Designing a nanobody against ribosomal protein bS6

How does a binder grip a surface where small nonpolar patches lie among charged and polar side chains? It must cover the nonpolar atoms while leaving each polar group either a partner or access to water. This is the problem posed by the small ribosomal subunit protein bS6 from Verrucomicrobiae, at a site formed mainly by a helix and the loop that follows it.

The target sequence is: MKQYQGLFILNTAGNAEGADAVIADVSQAIVEFGGKVGEAQKHDHKTFARVVDKKVTSGFYATIPFECGKDDLKPLQNKLNERADVHRVLVTNA

The starting nanobody is: DVQLVESGGGLVQPGGSLRLSCAASESLSGIKSLAWYRQGPGEQRELVAVIRKDGKRAYADSVKGRFTISRDNAKNMVYLLMSNLRPEDTAVYYCNRIPYKPWGQGTQVTVSS

Modelled complex:
Amino acid sequence: MKQYQGLFILNTAGNAEGADAVIADVSQAIVEFGGKVGEAQKHDHKTFARVVDKKVTSGFYATIPFECGKDDLKPLQNKLNERADVHRVLVTNA
Amino acid sequence: DVQLVESGGGLVQPGGSLRLSCAASESLSGIKSLAWYRQGPGEQRELVAVIRKDGKRAYADSVKGRFTISRDNAKNMVYLLMSNLRPEDTAVYYCNRIPYKPWGQGTQVTVSS
Repeated sequence: MKQYQGLFILNTAGNAEGADAVIADVSQAIVEFGGKVGEAQKHDHKTFARVVDKKVTSGFYATIPFECGKDDLKPLQNKLNERADVHRVLVTNA
Repeated sequence: DVQLVESGGGLVQPGGSLRLSCAASESLSGIKSLAWYRQGPGEQRELVAVIRKDGKRAYADSVKGRFTISRDNAKNMVYLLMSNLRPEDTAVYYCNRIPYKPWGQGTQVTVSS
């Protein structure tokens, strides 16, 4: 099991309540995949303007720490990238 | 802001059962996702079970088939029914919504032979 930090750029229709729902759904999806999920955090779009495509000018981002096997990371990322409520997933080593 | 208070922990032998309770200070009916987390000695808090407002549930692999999360909106309660407990289930258990930073005191579960 290896520790990762997931940065999720959310498609929330521009509201905070939608962001909370997406964060919970993504956390649930990681758990259902077999990942071990830690404490998620919600961030406003200003925090990530330098890292994110300039076309993403509003909305929410989330960091979700998780653990999974090294061989499971790519399949998990592919599954998460298929979600309509997630614009982009960036994963780094914790 | 909803405050959540955990109870029902205790000392139990391996193979035993416990039901944890989580009392909310106000109505749960507007909260879309409620969860149980646990934190073992020297470990980070991990998500154990999630229940959505629509009743959909998910469980960490380590507890699947042994734990059941439920919610009773009329009583403003969340429950975690734990069965076939193992020593590795020893932890402080927390109830919370996702995402939310304030944590309660938790309730200690100790599984020891």

All structures and outcomes here are model-based predictions, untested by experiment. Residues are numbered sequentially along each chain, without an antibody numbering scheme.

At the start, the nanobody's framework lies mostly against the target loop. Binder Arg45 forms a salt bridge and Trp103 a hydrogen bond with target Glu39, while binder Glu46 rests against target Lys36. Binder Leu47 contacts target Val31 and Val37, sharing a backbone hydrogen bond with the latter. The binding loops, or CDRs, meet the helix. In CDR2, Arg52 pairs with target Asp25, and Ala58 touches target Gln28 and Glu32. In CDR3, Ile98 covers target Ile23 and Ala24, and Pro99 meets target Asp20 and Ile23. Each design is made from, and compared with, the best so far, called the baseline.

For the p.Val50Gly/p.Pro99Thr variant, predicted affinity falls sharply relative to the baseline. Binder Val50, in CDR2, originally grazes target Gln28, while Pro99 sits against target Asp20 and Ile23. The variant has no reliable modelled position on the target. Both changes could loosen the backbone, but their effects cannot be separated.

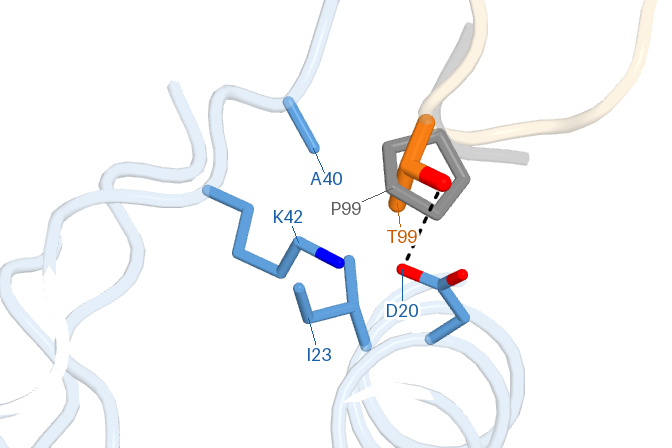
The p.Pro99Thr change, with the old side chain in gray, the new one in orange, and target Asp20, Ile23, Ala40 and Lys42 in blue. The close-ups each come from a single predicted structure, whose polar contacts are dashed; the discussion ignores those that don't recur across predictions.

Once p.Ser33Met is made, the predicted interaction is severely undermined. Binder Ser33, in CDR1, lies just within reach of target Ala24, and with methionine no convincing complex emerges. A light contact need not mean spare room, and the longer side chain may not fit beside the helix.

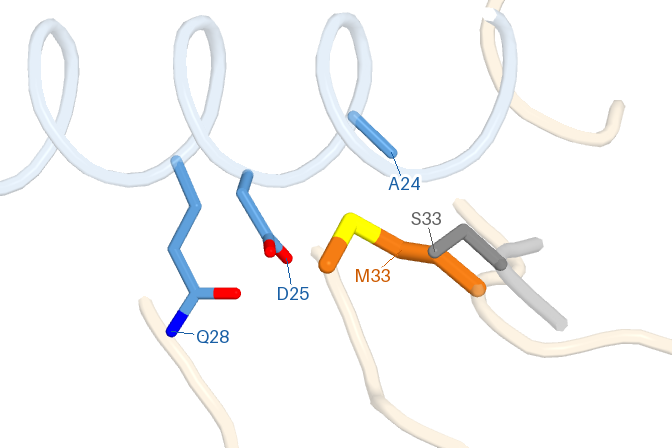
The p.Ser33Met change beside target Ala24, Asp25 and Gln28.

The computed verdict on p.Lys56Asn/p.Pro99Trp is strongly detrimental. Binder Lys56, in CDR2, only brushes target Gln28, whereas Pro99 lies against target Asp20 and Ile23. The variant cannot be placed with confidence. A bulky indole replacing the compact proline ring is a plausible cause, although the lost lysine may also matter.

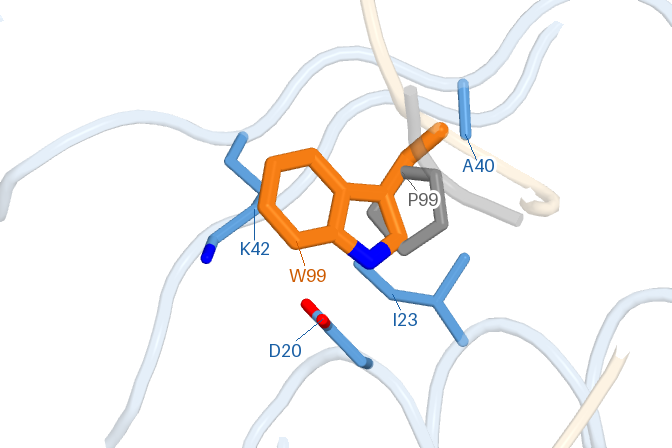
The p.Pro99Trp change with target Asp20, Ile23, Ala40 and Lys42.

For p.Val50Arg, modelled affinity drops steeply. The binder valine's slight contact with target Gln28 gives way to an uncertain binding arrangement. Arginine might seem suited to an acidic helix, but this position probably lacks space for a long, charged side chain.

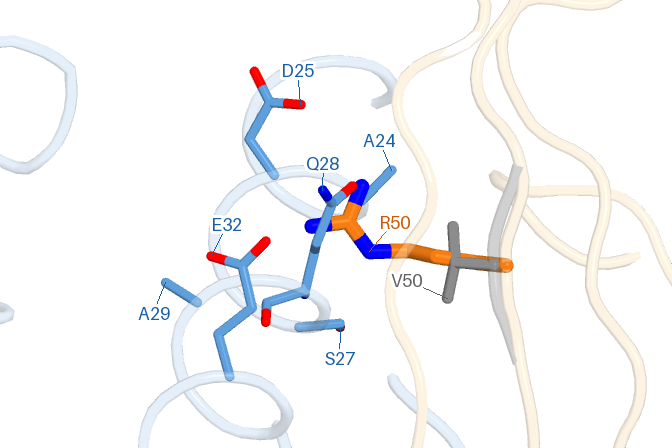
The p.Val50Arg variant overlaid on the baseline pose, with target Asp25, Gln28 and Glu32 among the residues drawn.

With p.Ile98Phe, the interaction is predicted to be greatly weakened. Binder Ile98 covers target Ile23 and Ala24, while the phenylalanine variant finds no dependable fit. Both residues are hydrophobic, which suggests that this patch selects for shape as well.

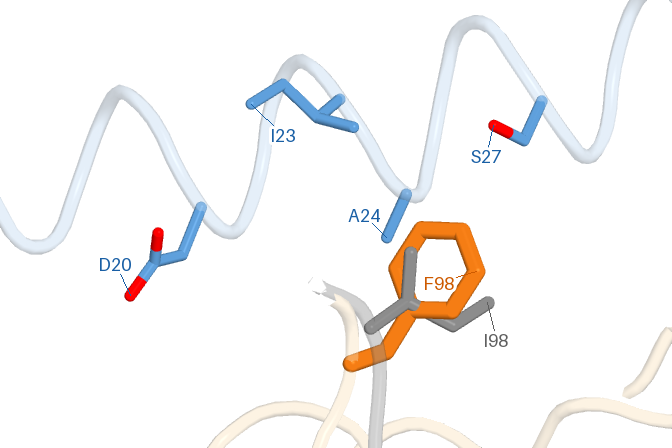
The p.Ile98Phe change near target Asp20, Ile23, Ala24 and Ser27.

The p.Ser33Gly design is computed to be detrimental. Glycine, like serine, only skims target Ala24. Elsewhere, binder Lys32 gains contact with target Ala21, but binder Leu47 loses target Val31. Extra flexibility in CDR1 may shift how the whole nanobody sits.

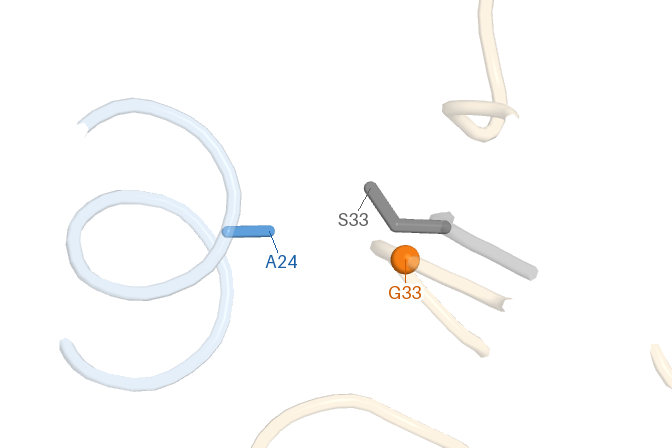
The p.Ser33Gly change next to target Ala24.

For p.Ile98Leu, expected affinity falls far below the baseline. The binder's new leucine keeps contact with target Ala24 but loses Ile23. Leucine has the same atoms as isoleucine but branches one carbon farther from the backbone, and that difference appears enough to spoil the fit.

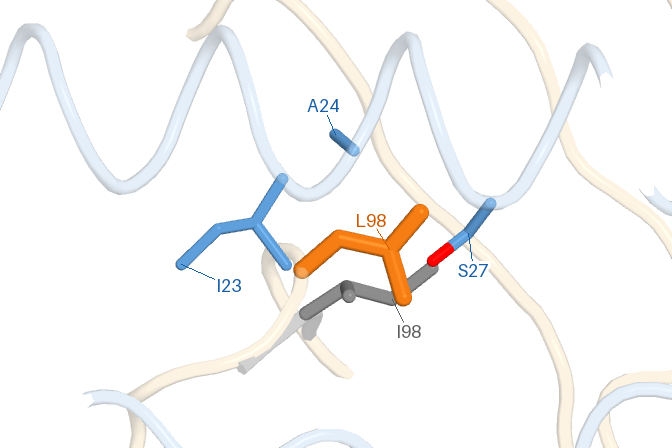
The p.Ile98Leu change with target Ile23, Ala24 and Ser27.

Once p.Arg52Tyr/p.Ile98Thr is made, the modelled interaction is badly undermined. The binder gives up the charge that pairs with target Asp25, and a smaller, more polar residue replaces the isoleucine over target Ile23 and Ala24. No trustworthy complex results, and either change could be responsible.

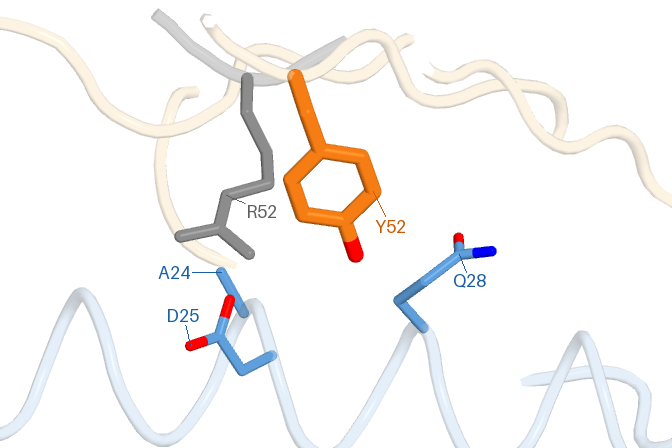
The p.Arg52Tyr change facing target Ala24, Asp25 and Gln28.

The prediction for p.Pro99Lys is strongly detrimental. Binder Pro99 contacts target Asp20 and Ile23, and although lysine could in principle pair with the aspartate, the variant has no well-defined placement. A possible charge pair seems a poor exchange for a compact ring that also restrains CDR3.

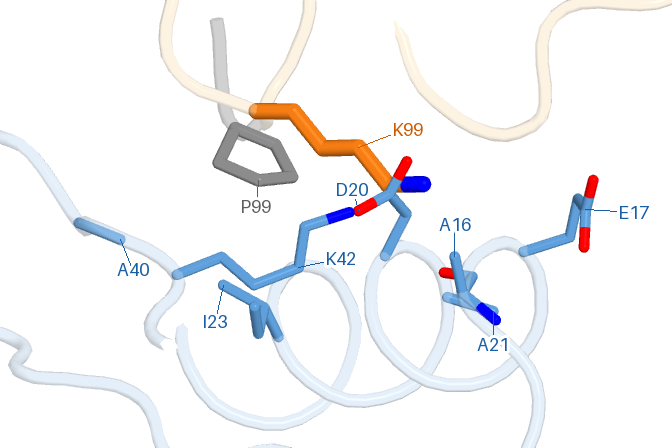
The p.Pro99Lys variant overlaid on the baseline pose, near target residues including Glu17, Asp20, Ile23 and Lys42.

For p.Tyr59Ser/p.Pro99Leu, predicted affinity falls a long way. Binder position 59, in CDR2, grazes target Val31 before and after. Leu99 retains target Asp20 and Ile23 and adds Ala40, Gln41 and Phe60, while binder Lys32 reaches target Glu17. However, binder Leu47 loses target Val31, and binder Ala58 loses target Glu32. Gains at one end of the helix may come at the expense of the other, though neither change alone can be blamed.

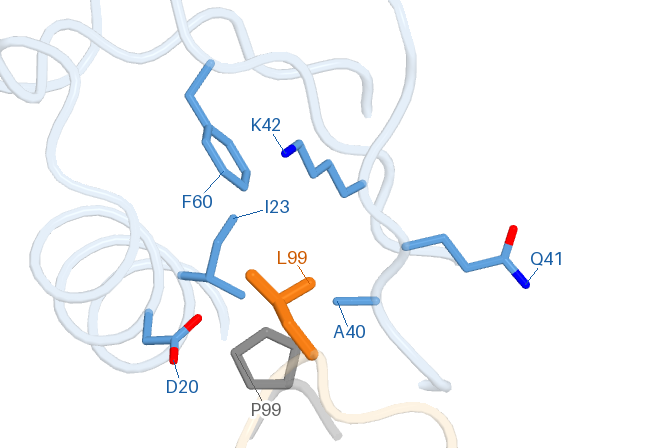
The p.Pro99Leu change among target Asp20, Ile23, Ala40, Gln41, Lys42 and Phe60.

Making p.Ala58Tyr greatly weakens the computed interaction. Binder Ala58 fits against target Gln28 and Glu32, and with tyrosine the docking becomes uncertain. The chains probably approach too closely here to admit an aromatic ring.

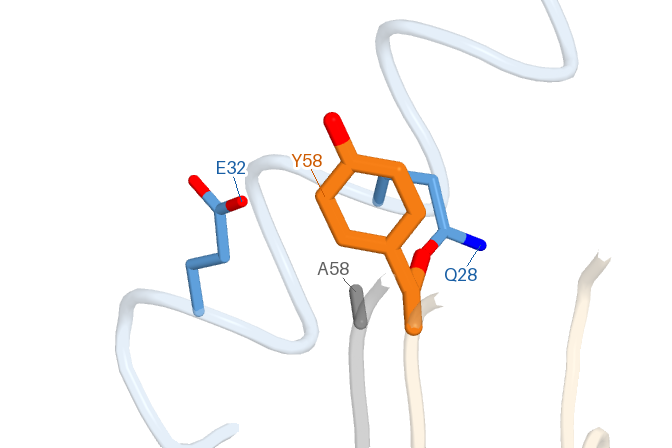
The p.Ala58Tyr change beside target Gln28 and Glu32.

The computed verdict on p.Arg52Gln is beneficial. Binder position 52 gives up its salt bridge to target Asp25 and instead lies against target Gln28, forming a hydrogen bond. Binder Lys32 now pairs with Asp25, and binder Pro99 gains target Ala40. An amide can both donate and accept hydrogen bonds, making it a natural partner for another glutamine. The benefit may come from engaging Gln28 while Asp25 remains satisfied. This design becomes the baseline.

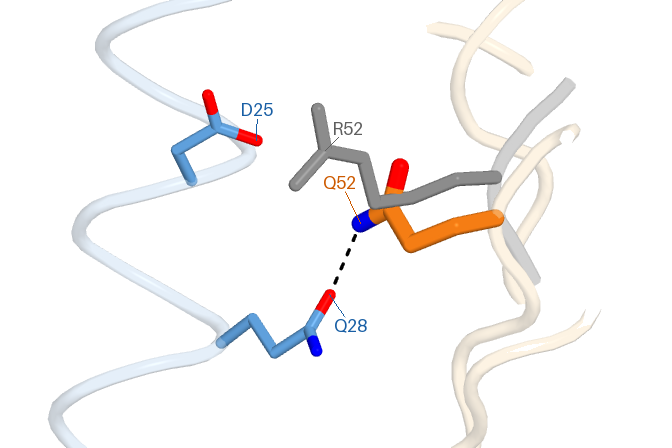
The p.Arg52Gln change with target Asp25 and Gln28.

For p.Ser33Asp, predicted affinity falls sharply from this new baseline. The binder serine's faint contact with target Ala24 is replaced by no reliable arrangement. Repulsion from target Asp25 may contribute, but the methionine and glycine results suggest a broader preference for serine's size and backbone behavior.

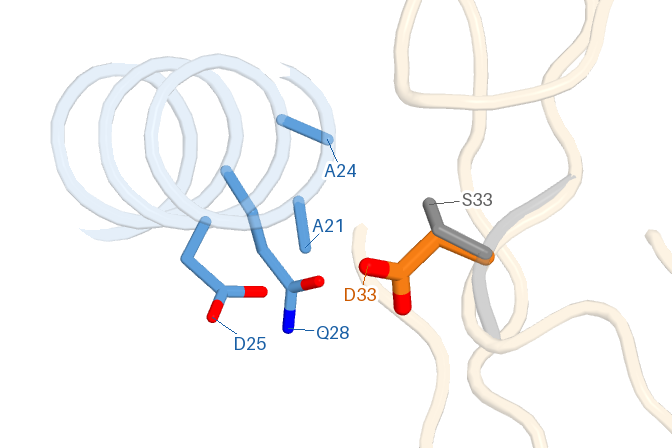
The p.Ser33Asp variant overlaid on the baseline pose, with target Ala21, Ala24, Asp25 and Gln28.

Once p.Lys32Tyr/p.Lys56Arg is made, the predicted interaction is strengthened. In CDR1, the salt bridge from Lys32 to target Asp25 goes, but Tyr32 spreads over target Ala21, Ala24 and Asp25 and hydrogen bonds to the aspartate. Binder Arg56 supplies a salt bridge to Asp25, where Lys56 has no consistent contact in the baseline. Binder Gln52 also gains a hydrogen bond to the backbone of target Ala24. Small alanines plausibly leave a flat surface for the ring while arginine takes over the charge pairing, although the credit cannot be divided. Both changes join Gln52 in the baseline.

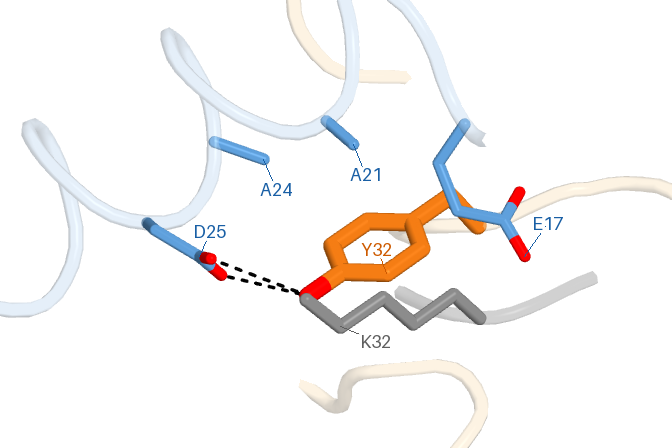
The p.Lys32Tyr change near target Glu17, Ala21, Ala24 and Asp25.

The p.Pro99Val design is predicted to be detrimental. Valine keeps the proline's contacts with target Asp20, Ile23 and Ala40 and adds Lys42. Yet binder Tyr32 no longer rests against target Asp25, and binder Trp103 loses its hydrogen bond to target Glu39. Proline may hold CDR3 in a shape that supports contacts elsewhere.

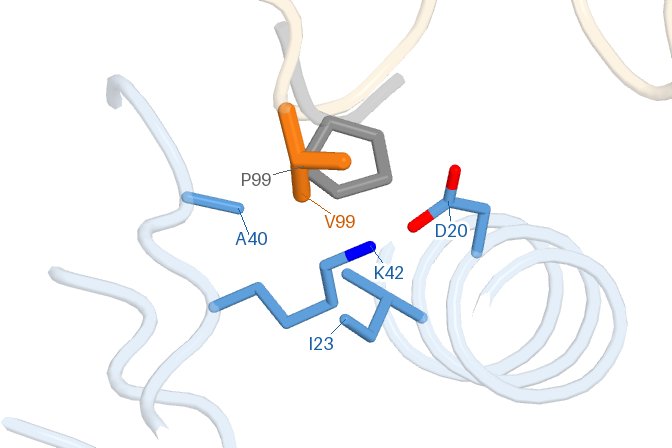
The p.Pro99Val change with target Asp20, Ile23, Ala40 and Lys42.

For p.Arg57Glu/p.Ile98Lys, modelled affinity drops steeply. In the baseline, binder Arg57 of CDR2 brushes target Gln28 and Glu32, and Ile98 covers target Ile23, Ala24 and Ser27. The variant cannot be docked convincingly. An acid near Glu32 and a charge on a largely nonpolar patch could each be costly.

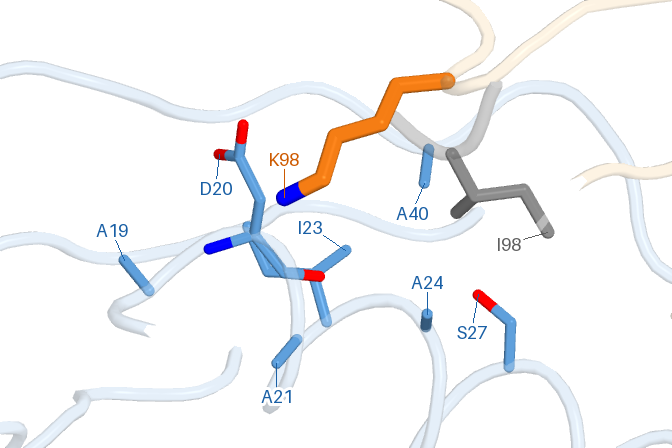
The p.Ile98Lys change overlaid on the baseline pose, among target residues including Asp20, Ile23, Ala24 and Ser27.

With p.Gln52Met, the predicted interaction stays about as strong as in the baseline. Methionine loses the binder glutamine's hydrogen bonds to target Ala24 and Gln28 but nestles against both residues. Binder Arg56 gains a hydrogen bond to target Gln28, while binder Trp103 loses its bond to target Glu39. The gains and losses appear to cancel, and the baseline keeps Gln52.

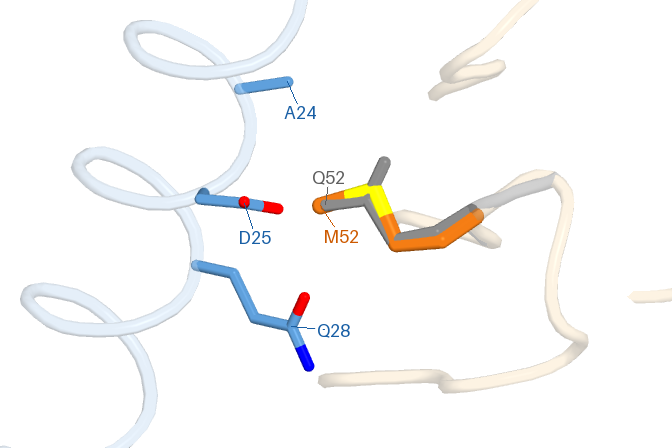
The p.Gln52Met change beside target Ala24, Asp25 and Gln28.

The best design overall carries p.Lys32Tyr/p.Arg52Gln/p.Lys56Arg. It has a confidently modelled interface and is predicted to be far better than the starting nanobody.

Its sequence is: DVQLVESGGGLVQPGGSLRLSCAASESLSGIYSLAWYRQGPGEQRELVAVIQKDGRRAYADSVKGRFTISRDNAKNMVYLLMSNLRPEDTAVYYCNRIPYKPWGQGTQVTVSS

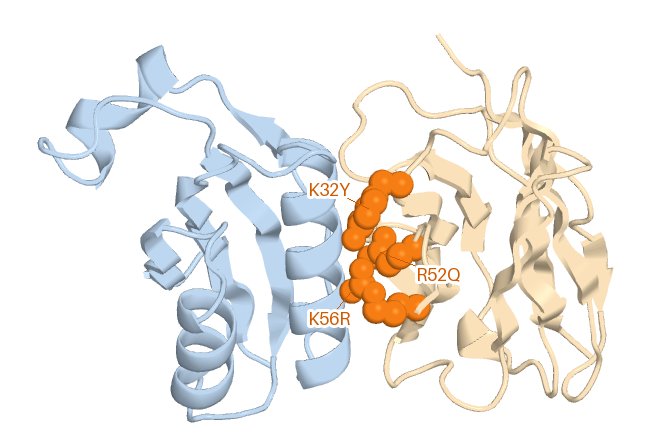
The final complex, with the target in pale blue, the binder in pale orange, and side chains that differ from the start as orange spheres.

The predictions favor a binder that covers the helix closely and gives its polar groups partners. Binder Tyr32 and Arg56, favored as a pair, put an aromatic ring over target Ala21 and Ala24 and a positive charge beside target Asp25. At binder position 52, glutamine or methionine serves target Ala24 and Gln28 about equally well. The patch around target Ile23 favors the particular shapes of binder Ile98 and Pro99, where even leucine and valine, respectively, fare worse. Framework Arg45, Glu46, Leu47 and Trp103 hold the target loop in the model, although no replacements for them are examined.

The predictions also favor keeping binder Ser33, Val50 and Ala58 compact. They argue against bulk at these positions, against glycine at 33, and against charges at 33, 50 or 99, even when an opposite charge lies nearby. They also discourage gaining local contacts at the cost of the framework's hold on target Val31 and Glu39.